Engineer: The target is a CAP domain-containing protein from Rhodobacterales, possibly just one domain of it: MRLTKSIVALALGSAILAGCNNTGSAPGPEEVRASVSVAPRAELVAAAIVNAQRKRMGLAELEYAPQVSGIARLFASEVSNQTSLSHQSASGAGPGDRLAAGGVQACTFAENIARGQTSPEDVVQSWMASPPHRANILNSRATQYGLGYDPEGQAWVLLLVKPC

The starting design is an 87-residue minibinder: MDKEEFLELLENAKAYSDGSYINAQFDSLEDVFEYVYNYLEAAGDYSLESFKEVLRKLFPDYDEEDLDEMLDELYEEFKEYAEEKEQ

Structure prediction before any mutation:
């Protein structure tokens, strides 16, 4: 039993740590599609508030993208369980990797995440009061959005995209 | 670095912190100034130091000393942009 710590990690990670690229670990298009079956009221209200903020600033409204919302919703479930907020999934996949794995080709994309806000009004207000989150919402280059809410951990994910 | 070199960086701008993330292909300085303006408006601080801090976040892989010299020049253009946005 003179095995290195690498062998112990191998024993624990043989099925979990596949060592694939980040895109290969993110949900694929069919899994994302399954997550989009019905948008919760909270997601619809938050998105309407985001678009109201954009309209107030003279920007075009973002178009709902069901596939982007499915990606956001699946990641919101992960965010609920994170020790501290991160744009990286447990596999190391960032927002671009998750979009690509879900079948979304975006030339510009941004992601806002939050946890603990219990209403759509609170989450959007918090984002608009935060400099980097506000800059993402008011980016005129974005044309589509997806929004996910996980009520278990009160986690919110907003993806803003400009398709290629 | 000069302005033409800086404009080439716009195709791969990205930043993240505290639950926000952006990866953008900015088409122009005006697009970058829009992002920075909306950031700094929420912060309530349009200082040169805050302007530089936001742009350093957008270009985290670039040498800060080279970037900072260009940012001093761009700040004067940004102030004009910000004044026009306020009317």
């Amino acid at each position: 039993m003179r095995l290195t710590k690498s062998i112990v990690a191998l024993a624990l990670g043989s099925a979990i740590l596949a060592g694939c690229n980040n895109t290969g670990s993110a949900p694929g298009p069919e899994e994302v599609r399954a997550s989009v079956s019905v948008a919760p009221r909270a997601e619809l209200v938050a998105a309407a508030i985001v678009n109201a903020q954009r309209k107030r600033m003279g920007l075009a409204e973002l178009e709902y993208a069901p596939q982007v919302s499915g990606i956001a919703r699946l990641f919101a479930s992960e965010v609920s369980n994170q020790t501290s907020l991160s744009h990286q999934s447990a596999s190391g996949a960032g927002p671009g990797d998750r979009l690509a794995a879900g079948g979304v080709q975006a030339c510009t994309f941004a992601e806002n995440i939050a946890r603990g806000q219990t209403s759509p009004e609170d989450v959007v207000q918090s984002w608009m009061a935060s400099p980097p989150h506000r800059a993402n919402i008011l980016n005129s280059r974005a044309t589509q959005y997806g929004l996910g809410y996980d009520p278990e951990g009160q986690a919110w994910v907003l993806l803003l995209v400009k398709p290629c | 670095m000069d302005k033409e070199e800086f404009l080439e960086l716009l195709e791969n701008a990205k930043a993240y912190s505290d639950g926000s993330y952006i990866n953008a292909q900015f088409d122009s300085l005006e697009d970058v100034f829009e992002y920075v303006y909306n950031y700094l408006e929420a912060a309530g601080d349009y200082s040169l130091e805050s302007f530089k801090e936001v742009l350093r976040k957008l270009f985290p892989d670039y040498d800060e000393e080279d970037l900072d010299e260009m940012l001093d020049e761009l700040y004067e253009e940004f102030k004009e942009y910000a004044e026009e946005k306020e009317q």

Analyst: Every structure and binding outcome here is a computed prediction, with no measured affinity behind it.

Engineer: The starting design is the reference, and the first mutant is Q25D. The binder's loop residue Gln25 rests against target Cys107 and makes a backbone hydrogen bond to Thr108. Is predicted binding up, down or flat?

Analyst: Flat, so the reference stays. Asp25 only grazes target Cys107, Thr108 and Arg141, while binder Asp31 now leans on Arg141. The new negative charge forms no salt bridge, which may be why it adds little.

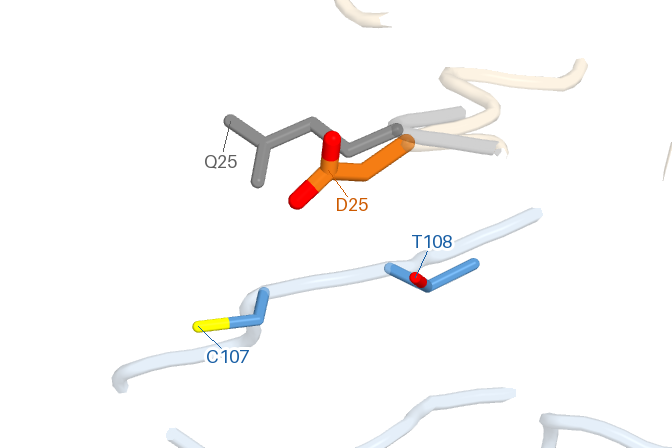
Q25D near target Cys107 and Thr108, with the old binder laid onto the new pose; the old side chain is gray, the new one orange and target residues blue. Dashes in these pictures mark polar contacts in a single prediction; the discussion ignores those that don't recur across predictions.

Engineer: On the binder's second strand, Tyr21 lies against target His87, Pro95 and Phe109, with backbone hydrogen bonds to Glu111 and Asn136. Would Y21L, together with Q25H, likely compromise the hold?

Analyst: Yes, the predicted hold weakens, and the complex has no reliable pose. Leucine probably cannot cover the surface that the broad tyrosine ring does, though Q25H may share the blame.

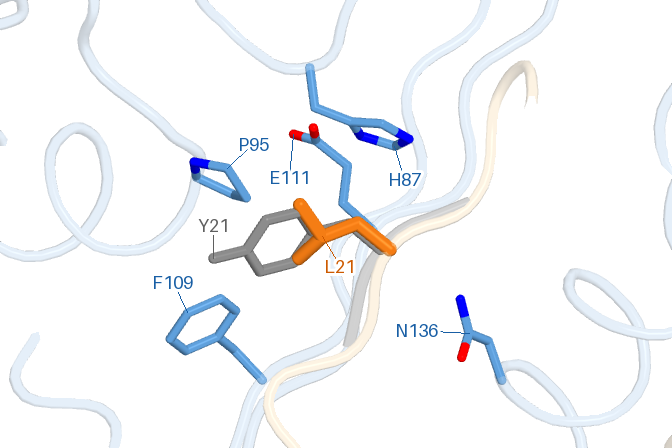
Y21L with target His87, Pro95, Phe109, Glu111 and Asn136.

Engineer: Binder Ala24, on that strand, brushes target Thr108, and Asn38, in the binder's second helix, sits against target Ala135 and Leu138. Might A24R with N38Q be expected to bind more poorly?

Analyst: Yes, poorer binding is expected, and the placement is uncertain. Both edits lengthen a side chain, so crowding at either site is plausible.

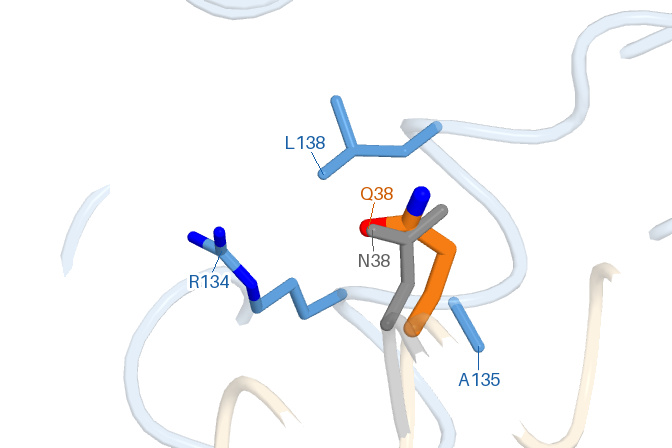
N38Q with target Arg134, Ala135 and Leu138.

Engineer: Binder Ser17, on the first strand, just reaches target Pro132, while Ile22, on the second, contacts target Ala110. What's the verdict on S17T plus I22H?

Analyst: Unfavorable: weaker predicted binding, with no dependable pose. Polar histidine may suit the small nonpolar Ala110 less than isoleucine does, but the edits can't be separated.

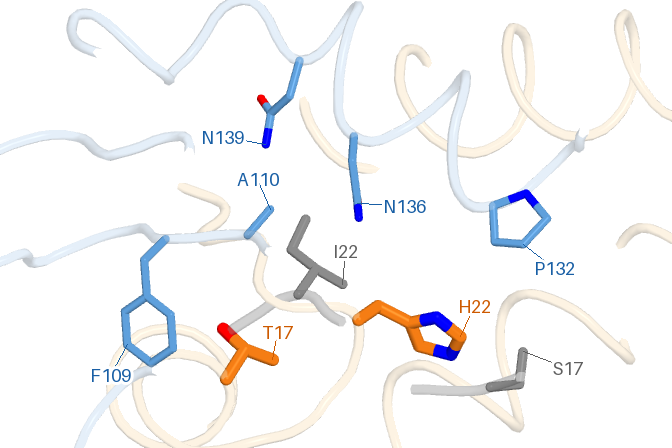
I22H and S17T laid onto the reference pose, with target Phe109, Ala110, Pro132, Asn136 and Asn139.

Engineer: The binder's helical Glu34 hydrogen-bonds to target Ser140, including its backbone. Before I put E34Y with A24G on the order sheet, is the pair predicted to hurt binding?

Analyst: Yes, predicted binding suffers, and no clear arrangement emerges. Tyrosine may not replace those bonds, or flexible glycine may loosen the binder's strand.

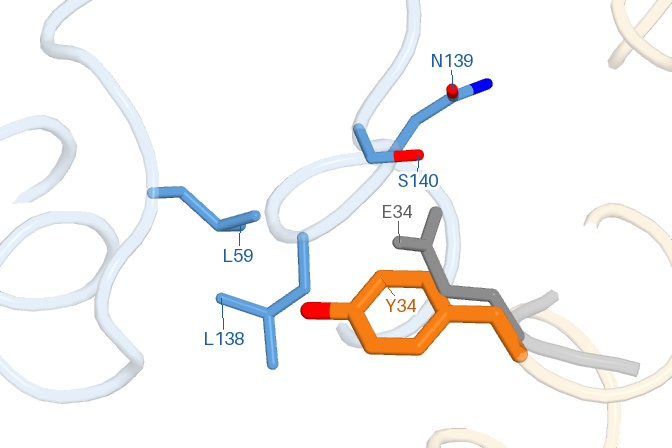
E34Y with target Leu59, Leu138, Asn139 and Ser140.

Engineer: Binder Ser20 nestles against target Pro132 and His133, with backbone hydrogen bonds to His87 and His133. Up, down or flat for S20L with A24Q?

Analyst: Down, by prediction, and the docking is unresolved. Leucine may be too large for serine's niche. However, every mutant that replaces Ala24 has also fared worse, always alongside another edit.

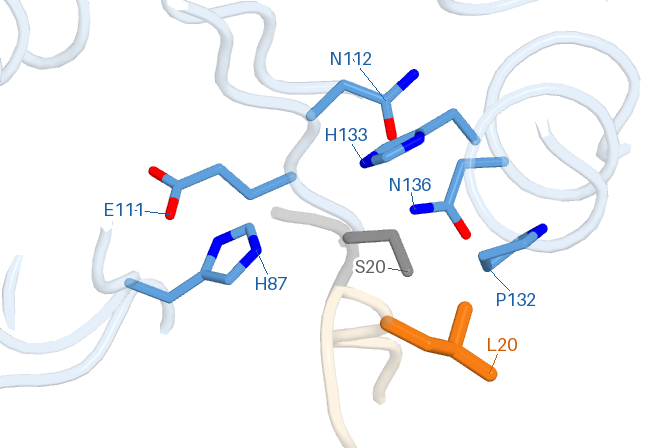
S20L with target His87, Glu111, Asn112, Pro132, His133 and Asn136.

Engineer: Now S20L comes with A42S. The binder's helical Ala42 touches target Pro131 and Arg134. Would this likely compromise the hold?

Analyst: Yes, the modelled hold slips, again without a trustworthy pose. Two losses sharing Leu20 cast suspicion on it, although a hydroxyl at position 42 may also sit poorly against proline.

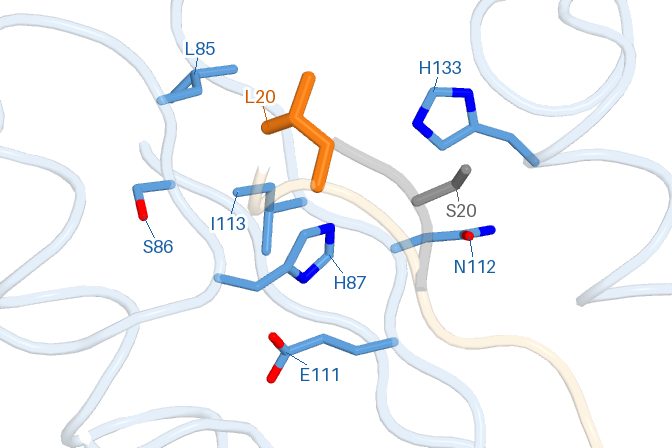
S20L laid onto the reference pose, with target His87, Glu111, Asn112, Ile113 and His133.

Engineer: Tyr39, in the same binder helix, covers target Pro131, Pro132 and Ala135. Might Y39F alone be expected to bind more poorly?

Analyst: Yes, poorer binding is expected, and the pose becomes doubtful. Only the hydroxyl is removed, so it seems to matter, but it has no predicted hydrogen bond to the target and the contacts don't explain the loss.

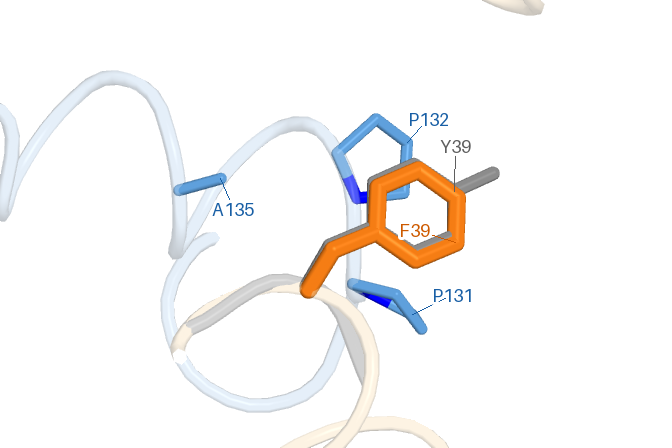
Y39F with target Pro131, Pro132 and Ala135.

Engineer: Binder Asp31, in the second helix, forms a salt bridge with target Arg141. What's the verdict on D31E combined with Q25D?

Analyst: Favorable: stronger predicted binding, so both edits enter the reference. Glu31 keeps the bridge and also lies along Arg141. Asp25 contacts target Cys107, makes backbone hydrogen bonds to Thr108 and Arg141, and forms its own bridge to Arg141. Since Q25D alone was flat, D31E makes the difference in this pairing. Its extra reach may let both acids engage the arginine.

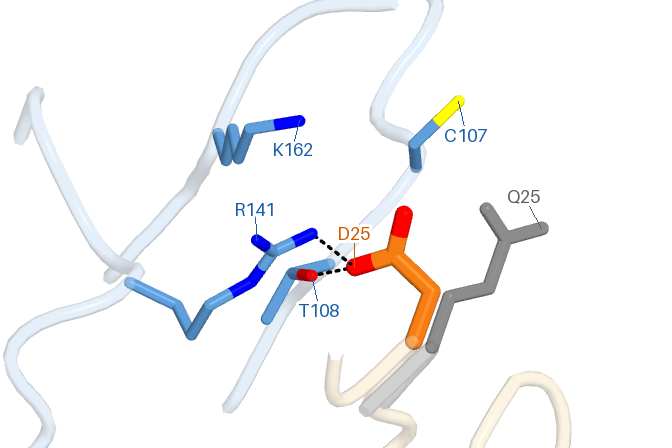
Q25D with target Cys107, Thr108, Arg141 and Lys162.

Engineer: The binder's loop residue Asp27 also bridges to target Arg141, and Ser20 still sits against Pro132 and His133. Before I order S20K with D27M, would they be expected to hurt binding?

Analyst: Yes, predicted binding suffers badly, with no convincing pose. Methionine cannot form the salt bridge, and lysine, like leucine, may overfill position 20.

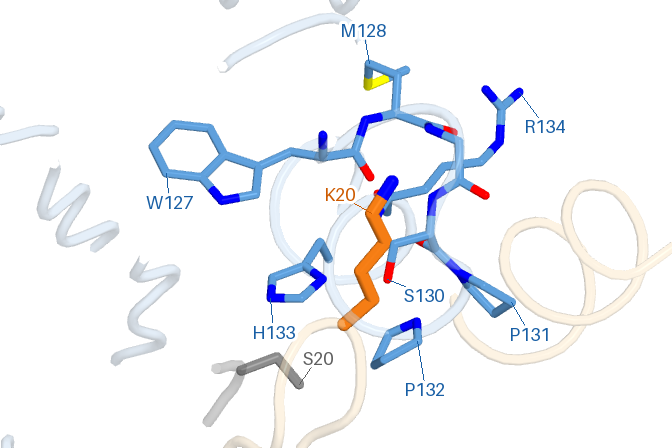
S20K laid onto the reference pose, with target residues Trp127 through Arg134.

Engineer: Binder Asp18, in a loop, now only skims target Leu85 and His133. Up, down or flat for D18L with A42R, which replaces the alanine against target Pro131 and Arg134?

Analyst: Far down in the prediction, with the binder's position unsettled. Arginine brings bulk and positive charge next to target Arg134. Both replacements of Ala42 accompany losses, suggesting a snug site, though neither is isolated.

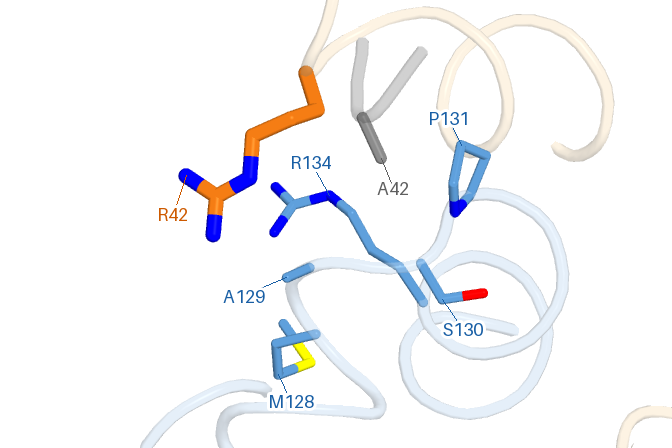
A42R with target Met128, Ala129, Ser130, Pro131 and Arg134.

Engineer: The binder's strand residue Asn23 pairs backbone to backbone with target Phe109 and also rests on it. Would N23K likely compromise the hold?

Analyst: Unlikely; the hold is predicted to tighten, and N23K joins the reference. Lys23 makes the same contacts, so they don't explain the gain. Lysine's long carbon chain might lie better on the ring, or simply suit a strand better than asparagine does.

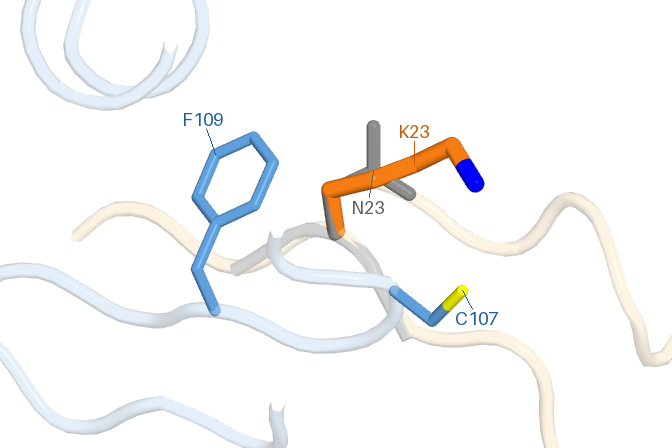
N23K with target Cys107 and Phe109.

Engineer: Two binder loop residues: Gly19 makes backbone hydrogen bonds to target His87, His133 and Ile113, and Phe26 leans on target Arg141. Might G19W with F26L be expected to bind more poorly?

Analyst: Yes, much poorer binding is expected, and no credible pose remains. Glycine probably lets the backbone approach closely, leaving no room for tryptophan. Leucine also gives up an aromatic face that suits arginine.

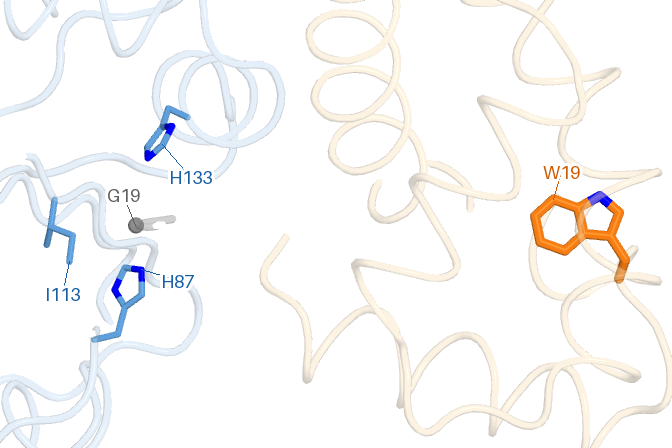
G19W laid onto the reference pose, with target His87, Ile113 and His133.

Engineer: In the binder's second helix, Tyr35 contacts target Ala135, and Glu41 forms a salt bridge with target Arg134. What's the verdict on Y35F plus E41A?

Analyst: Unfavorable: much weaker predicted binding. Phe35 still meets Ala135, but Ala41 has no lasting target contact. The lost bridge is the likelier cause, although Y39F warns against dismissing a missing hydroxyl.

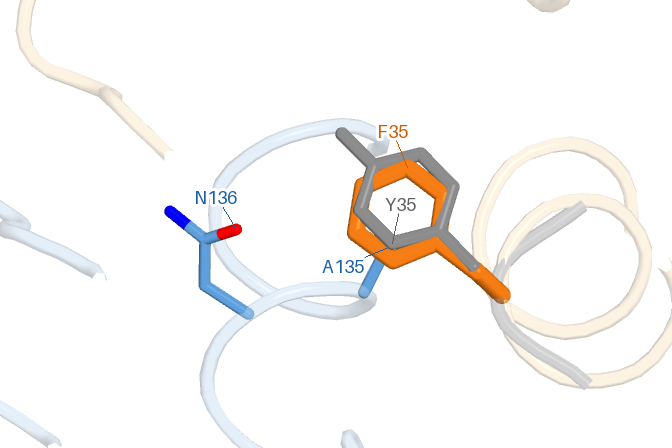
Y35F with target Ala135 and Asn136.

Engineer: Binder Glu31 lies along target Arg141 and bridges to it, while the binder's helical Ala43 touches target Pro131. Before I order E31D with A43V, are they predicted to hurt binding?

Analyst: Yes, predicted binding drops sharply, and the pose is unreliable. Shortening residue 31 undoes an earlier gain, and branched valine, a poorer helix former, may also crowd Pro131.

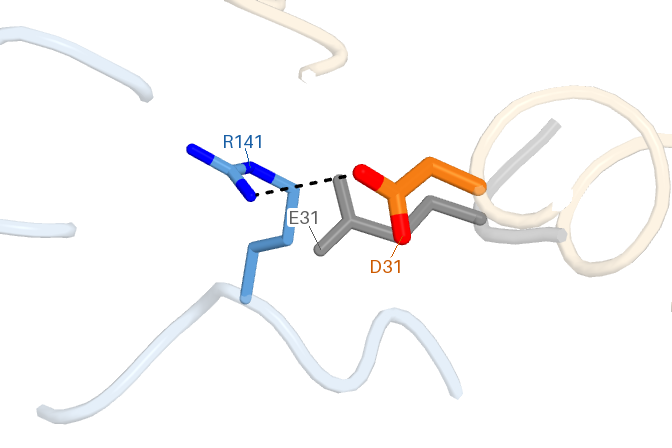
E31D with target Arg141.

Engineer: Binder Tyr16, on the first strand, makes no consistent target contact, and Glu34 rests on target Ser140 and hydrogen-bonds to it. Up, down or flat for Y16I with E34H?

Analyst: Up by a large predicted margin, and both edits enter the reference. Ile16 grazes target His87. His34 settles against target Leu59 and Asn139 and hydrogen-bonds to the Leu138 backbone. Binder Ser20 gains hydrogen bonds to target Asn136 and the Pro132 backbone, and binder Ile22 reaches Asn139. Histidine's compact polar ring may fit where the longer tyrosine might not, but Ile16 could also be helping the strands settle.

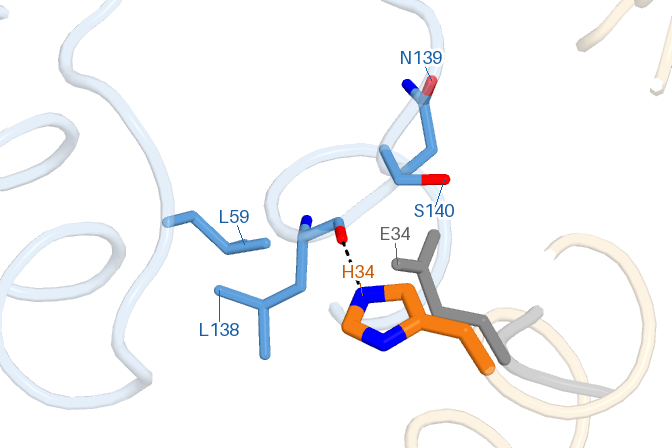
E34H with target Leu59, Leu138, Asn139 and Ser140.

Engineer: Binder Asp27 now hardly reaches target Arg141, and Lys85, in the binder's fourth helix, stays off the interface. Would D27E with K85M likely compromise the hold?

Analyst: Unlikely; the predicted hold is about the same, so the reference stays. Glu27 lies against Arg141 and forms a salt bridge, while Met85 remains out of contact. With binder Asp25 and Glu31 already there, another acid may add little.

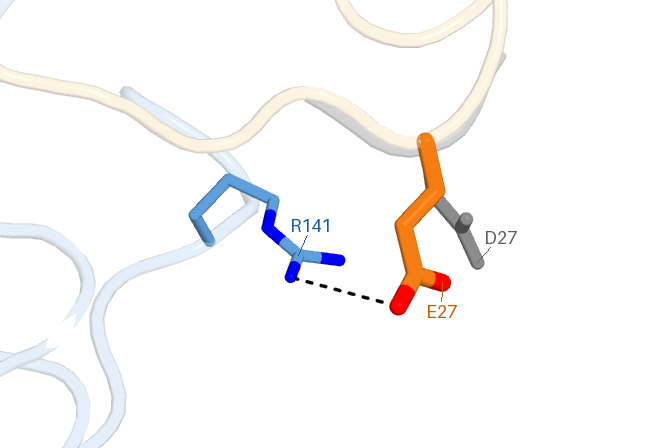
D27E with target Arg141.

Engineer: Which design is best overall?

Analyst: The one carrying Y16I, N23K, Q25D, D31E and E34H. It has a confidently modelled interface and is predicted to bind far better than the start: MDKEEFLELLENAKAISDGSYIKADFDSLEEVFHYVYNYLEAAGDYSLESFKEVLRKLFPDYDEEDLDEMLDELYEEFKEYAEEKEQ

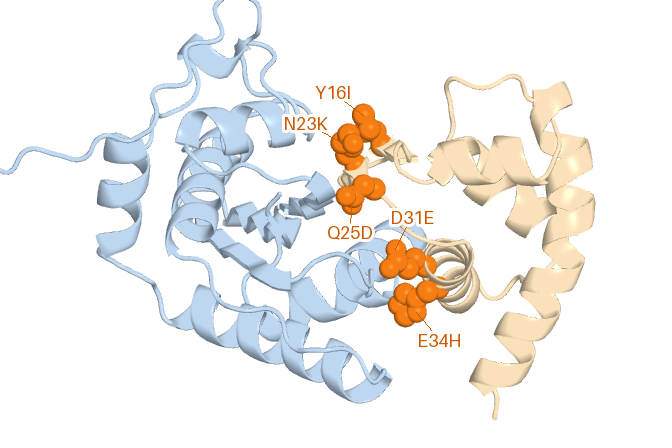
The final complex, target pale blue and binder pale orange, with side chains that differ from the start as orange spheres.

Engineer: What does this target want from a binder?

Analyst: The predictions favor a binder strand that pairs with the target backbone at Phe109 and Glu111. It is entered through small Gly19 and Ser20 near target His87 and His133, followed by aromatic Tyr21, nonpolar Ile22 and Lys23 against target Phe109.

Around target Arg141, they favor Asp25 and the longer Glu31, with the Phe26 ring alongside; Asp25 also bridges to target Lys162 in the final model. Along the target helix from Pro131 to Leu138, they favor Tyr35, Asn38 and Tyr39, small Ala42 and Ala43, and Glu41 opposite target Arg134. His34, in company with Ile16, is favored near target Leu59 and Asn139.

They argue against bulk at binder positions 19, 20, 42 and 43, replacing Ala24, removing the Tyr39 hydroxyl, and stripping acids that face the target's arginines. Apart from Tyr39, those warnings come from paired edits, so each is an inference.